# Mutating a minibinder against an SDR family oxidoreductase

The target was an SDR family NAD(P)-dependent oxidoreductase from Alphaproteobacteria.

Target sequence: MADRFKGKVVIVTGSASGIGEATARRFVAEGAKVVLVDRNKDTLEKVAKSLPADQVMACAVDVSESRAVDGMVTAVVDRFGRLDVIVNNAGVHAWGRPCFHH

Starting binder sequence: PPPLSEEEVERMAERLLEAVEEVVEEIVERYEEEEGLDFGDAVMVGVRLIPSLDLFVINVVALPGANPEEAFRLYEDILSDEFVERVRERLSQ

The predicted pose of the binder on its target:
Amino acid sequence: MADRFKGKVVIVTGSASGIGEATARRFVAEGAKVVLVDRNKDTLEKVAKSLPADQVMACAVDVSESRAVDGMVTAVVDRFGRLDVIVNNAGVHAWGRPCFHH
Amino acid sequence: PPPLSEEEVERMAERLLEAVEEVVEEIVERYEEEEGLDFGDAVMVGVRLIPSLDLFVINVVALPGANPEEAFRLYEDILSDEFVERVRERLSQ
Repeated sequence: MADRFKGKVVIVTGSASGIGEATARRFVAEGAKVVLVDRNKDTLEKVAKSLPADQVMACAVDVSESRAVDGMVTAVVDRFGRLDVIVNNAGVHAWGRPCFHH
Repeated sequence: PPPLSEEEVERMAERLLEAVEEVVEEIVERYEEEEGLDFGDAVMVGVRLIPSLDLFVINVVALPGANPEEAFRLYEDILSDEFVERVRERLSQ
């Protein structure tokens, strides 16, 4: 499934470490263009450098700040021409609500 | 063309969010029924408007403890052309 996400542009928050990093790497491996987002600039840049430069973009922002998210999306569309989904692995609920069960 | 009013944008965002939530719920229910998957904690979706781009973006929140492999199956469905078509169908009703 190396091309599962070809042509898609995905933001992954909390992508400098842990589950977020693994998620971002898998999206890249499966053909997506991925925007790596984390507050930790140094660690984020290390992750970005280990990935194909034409598939990734690093954004050191705090996604709990609504204005920072708006600016980030603008930069993403400028760079990649589209944005399909934001995968929020930072655990922030500020702009979504539960859509499932109990 | 003149920009939409704040009220019109809010109504569009609400209708879009409802449609997205309904399609995601159907997808998750199918996984639970057909494969016995349990999304334990709620998987949350949201819609964010970026007014300067006339763009509504789907935000998916994976809660701590979610199984990564199951999450990727959901991501694949949400990113599919079928998902977009199913959302459009609900908006046209």

All structures and effects on binding described here were computed predictions, not measurements.

## F72Y

F72, on the binder's second helix, lay against target F5, T23, R26 and F27. With tyrosine there, the variant ranked lower than the parent sequence. The binder shifted, and Y72 lost target F5 while keeping the others. The added hydroxyl may have fitted poorly in this partly aromatic site.

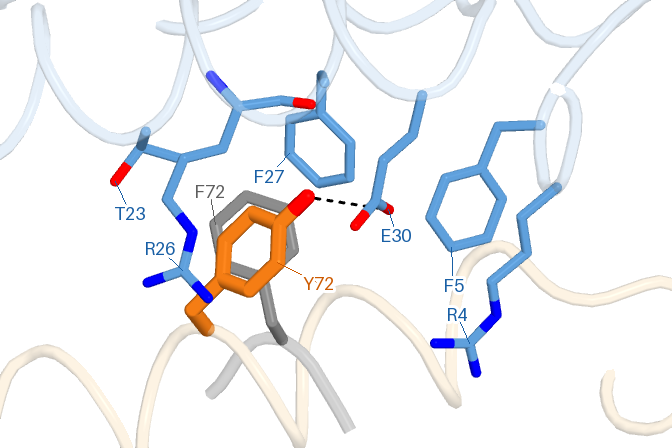
F72Y, with the old side chain in gray, the new one in orange, and target residues including F5, T23, R26 and F27 in blue. Dashes in these pictures mark polar contacts in a single prediction; only those that persist from model to model count as bonds in the text.

## L53A

Binder loop residue L53 touched target V77. When it was shortened to alanine, the modelled interaction got weaker. A53 made no lasting target contact and the binder moved, suggesting that leucine's reach helped seat the loop against the target helix.

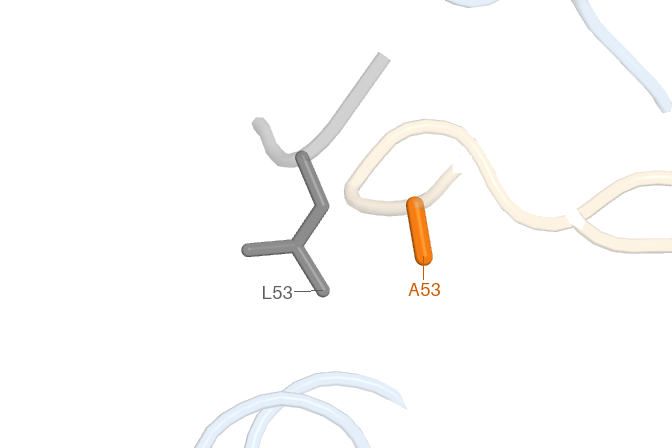
L53A, with the old binder superimposed on the new pose and no target residue near enough to draw.

## I58V+F72R

This variant changed binder I58, whose backbone hydrogen-bonded to target I86 from the second strand, together with F72, the ring beside target F5 and F27. It was predicted to bind far worse. No reliable placement of the binder emerged. A charge among aromatic residues was a plausible cause, but the mutations were not tested separately.

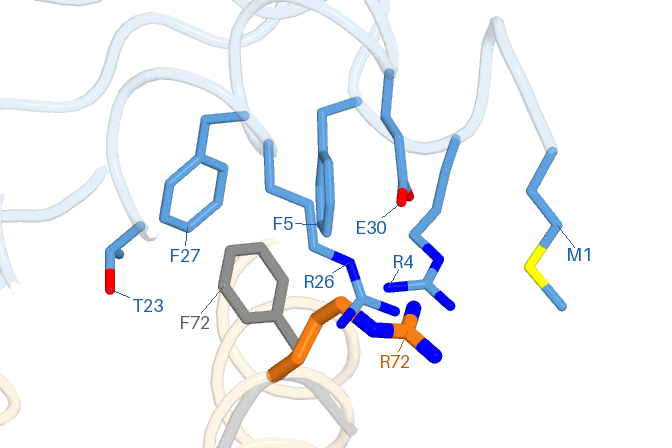
F72R, superimposed on the parent's pose, near target F5, T23, R26 and F27.

## L63I+E76K

Binder loop residue L63 had no persistent target contact, whereas E76, on the second helix, rested against target F5 and formed a salt bridge with R4. The predicted effect of mutating both was negative, and the binding geometry became uncertain. Lysine may have repelled target R4, although L63I could also have contributed.

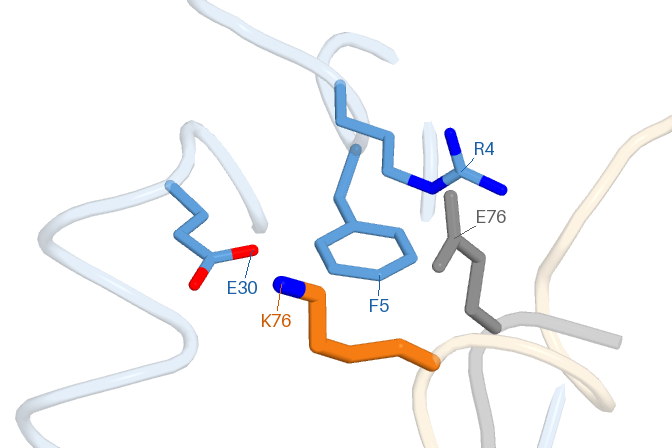
E76K beside target R4, F5 and E30.

## E69D

On the binder's second helix, E69 formed a salt bridge with target R26. Aspartate left the ranking essentially unchanged, and the parent sequence was retained. D69 kept the bridge, so a shorter acid apparently sufficed, though binder M44 lost contact with target P98.

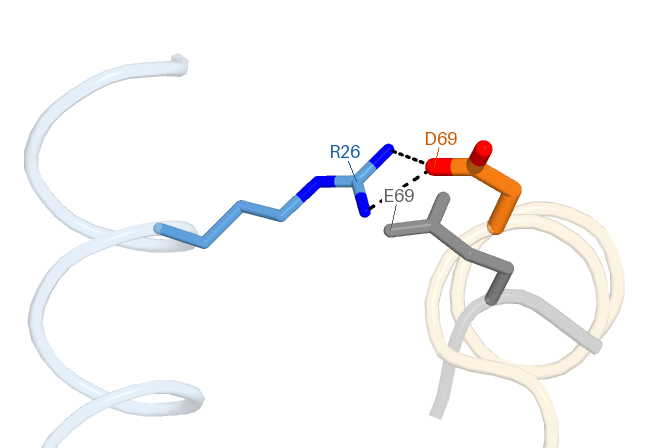
E69D next to target R26.

## E76R

Here binder E76, the salt-bridge partner of target R4, was mutated alone. The variant was inferior by the score. R76 still touched target R4 and F5, but it brought like charges together, and the binder shifted. Trading attraction for repulsion would fit both this result and the earlier lysine variant.

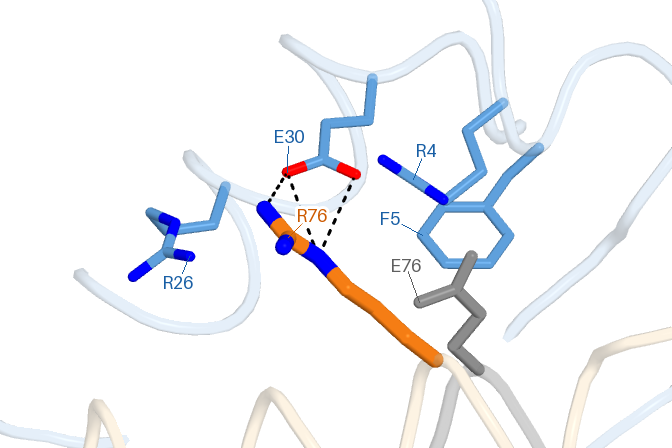
E76R with target R4, F5, R26 and E30.

## L53Y

Binder L53, the loop's contact with target V77, became tyrosine. The modelled interaction weakened. Yet Y53 kept target V77, reached T74 and hydrogen-bonded to D78, so the contacts did not explain the loss. A surface hydrogen bond can contribute little, because both partners must give up water to form it.

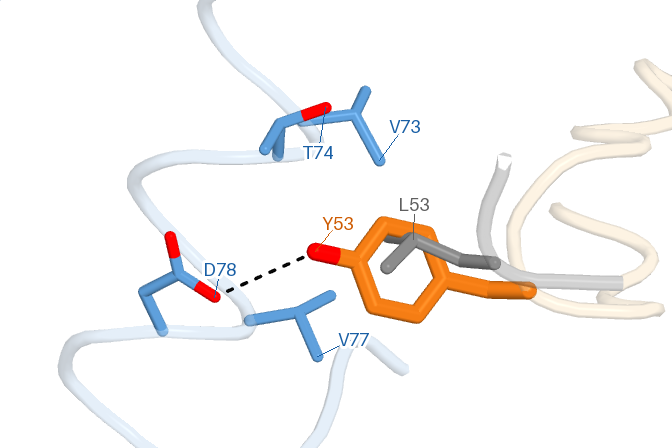
L53Y alongside target V73, T74, V77 and D78.

## R48P+V61I

R48, on the binder's first strand, hydrogen-bonded to target S66, formed a salt bridge with D70, and touched V69 and W95. Binder V61, on the second strand, lay against target N88. The double mutant ranked far lower and could not be placed with confidence. Proline lacks arginine's charge and a backbone NH, so it may have disrupted both contacts and strand, though its effect was not isolated.

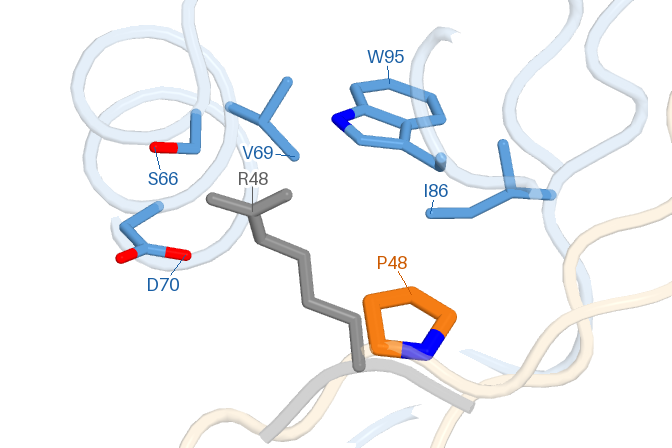
R48P near target S66, V69, D70 and W95.

## Y75F

On the binder's second helix, Y75 sat against target F27 and V87. Removing its hydroxyl had a large negative predicted effect, and no dependable complex was obtained. The parent's contacts offered no explanation, since they included no hydrogen bond from that hydroxyl to the target.

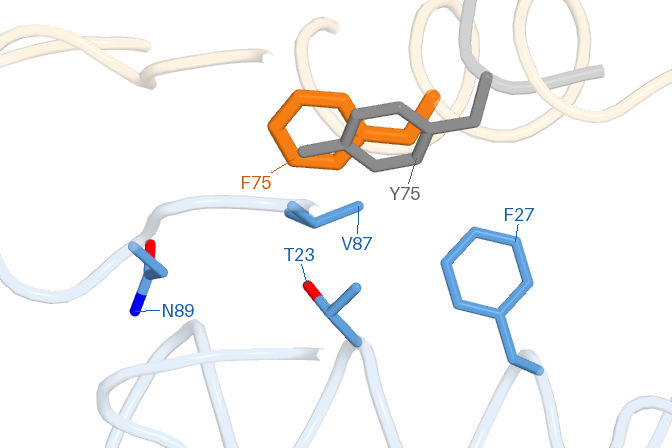
Y75F among target T23, F27, V87 and N89.

## N59E

N59, on the binder's second strand, touched target W95. With glutamate, the modelled interaction got stronger, and this variant became the parent sequence.

E59 kept target W95, added I86 and N88, and hydrogen-bonded to N88. As the binder shifted, its S52 gained a hydrogen bond to target T74, while its R48 lost the salt bridge to target D70. The longer side chain probably secured the strand better, though the repositioning may also have mattered.

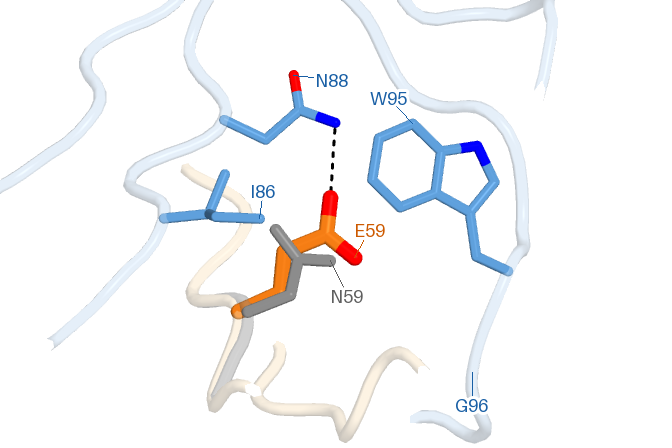
N59E with target I86, N88, W95 and G96.

## L53Y on the N59E parent

Binder L53 now touched both V73 and V77 of the target. The tyrosine variant was predicted to bind worse than this parent. Y53 again met target T74, V77 and D78, but lacked the V73 contact. Taken with L53A, this suggested a preference for a medium-sized aliphatic side chain.

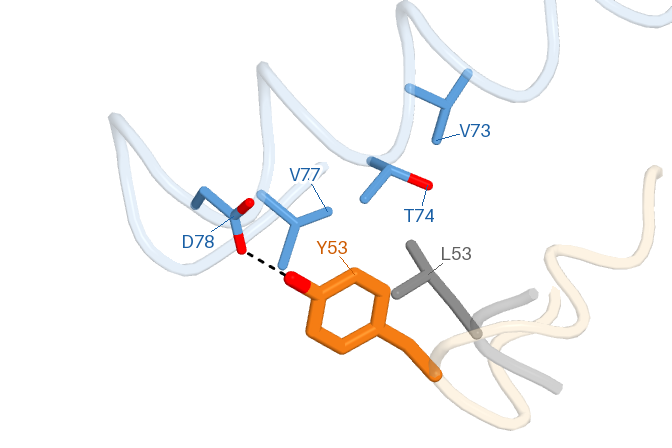
L53Y in the N59E background, beside target V73, T74, V77 and D78.

## I58M

Binder I58 paired with target I86 through its backbone. Methionine at this position ranked lower. M58 preserved the pairing and added contact with target V85, while neighboring binder E59 lost target W95. Giving up a β-branched residue, which generally suits strands, may have been costly in this background.

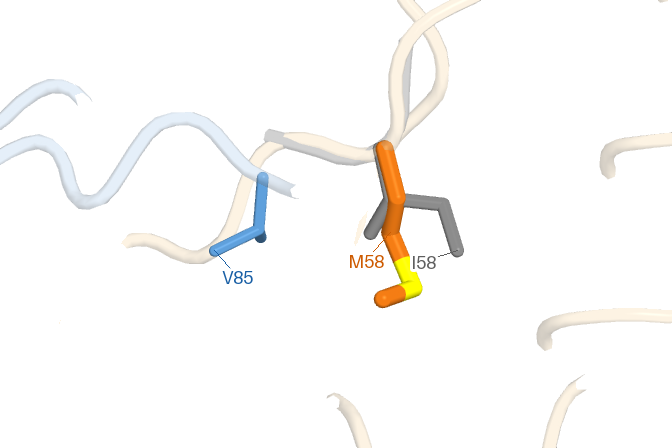
I58M next to target V85.

## I58W

Tryptophan was next to replace binder I58, the backbone partner of target I86. The modelled interaction became much weaker. Like methionine, W58 kept the pairing and touched target V85, so its contacts did not explain the larger loss. Binder P68 lost target I19, hinting that the bulky ring disturbed packing elsewhere.

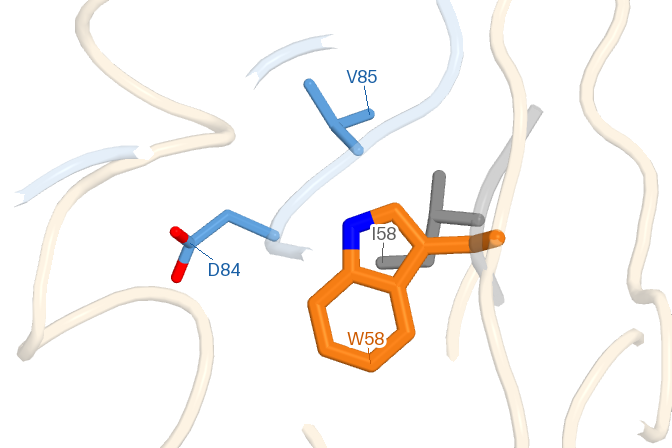
I58W beside target D84 and V85.

## L74Q

L74, on the binder's second helix, had no consistent contact with the target. Glutamine proved inferior by the score. Q74 had none either, but binder S52, L53 and E59 lost their respective contacts with target T74, V77 and W95, despite gains elsewhere. The leucine may have supported the interface indirectly, through the binder's own hydrophobic packing.

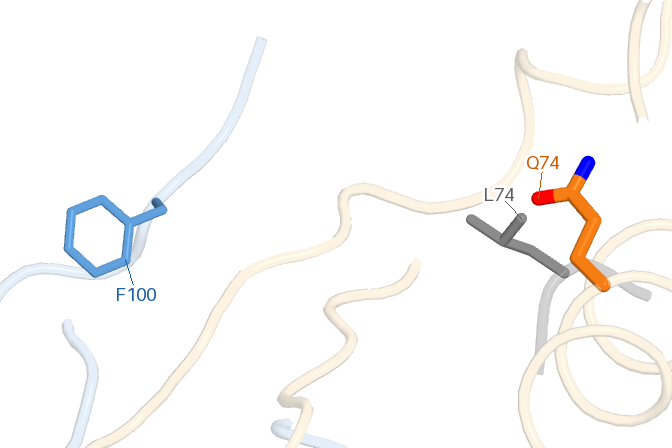
L74Q with target F100.

## I58M+A71M

Methionine replaced both binder I58, paired with target I86, and A71, a second-helix residue without a stable target contact. The variant was predicted to bind better and became the parent sequence.

M58 kept the pairing and touched target V85, while M71 stayed off the interface. Binder Y75 exchanged target T23 for F5, L79 regained target D84, and E59 lost its packing against target N88. Because I58M alone had ranked lower, A71M made the difference, perhaps through internal packing. Whether it would have helped without M58 was not tested.

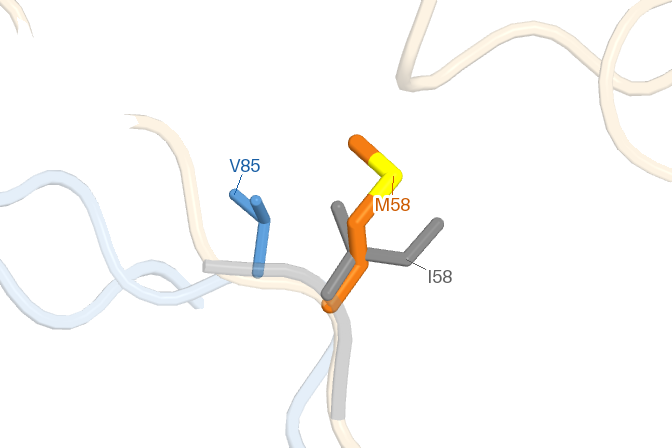
I58M, from the I58M+A71M variant, beside target V85.

## A62V

A62, on the binder's second strand, shared a backbone hydrogen bond with target N88. The predicted effect of valine was positive, and the mutation was carried forward. V62 kept that bond, and binder E59 again nestled against target N88. Valine's preference for strands may have steadied the pairing.

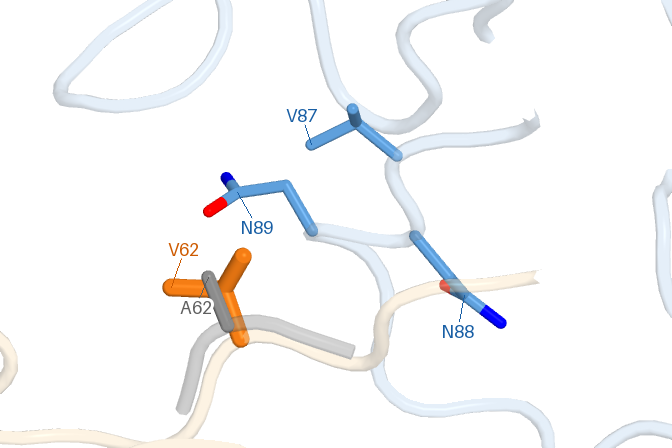
A62V alongside target V87, N88 and N89.

## The final design and what the target wants

The best design overall carried I58M+N59E+A62V+A71M. It ranked far higher than the starting binder, and its interface was predicted with confidence.

Final binder sequence: PPPLSEEEVERMAERLLEAVEEVVEEIVERYEEEEGLDFGDAVMVGVRLIPSLDLFVMEVVVLPGANPEEMFRLYEDILSDEFVERVRERLSQ

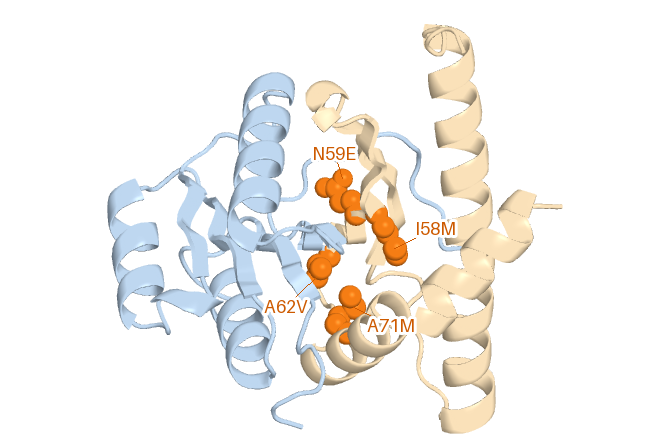
The final complex, with the target in pale blue, the binder in pale orange, and side chains differing from the start as orange spheres.

The predictions favored a binder strand paired with target I86 and N88 through the backbones of positions 58, 60 and 62. Glutamate at 59 and valine at 62 suited this strand, whereas methionine at 58 was favored only alongside methionine at 71.

On the binder's second helix, they favored phenylalanine at 72 and tyrosine at 75 against target F5 and F27, with an acid at 76 facing target R4 and either acid at 69 facing target R26. In the loop, leucine at 53 best suited target V73 and V77. Binder V24, V28, V43 and V45 also covered target F100, L79 touched target F5 and V85, and D81 paired with target K8, but these positions were never varied.

The predictions argued against positive charge at binder position 76, tyrosine at 72, phenylalanine at 75, alanine or tyrosine at 53, tryptophan at 58 and glutamine at 74. Proline at 48 and arginine at 72 also looked worth avoiding, although each appeared only in a double mutant.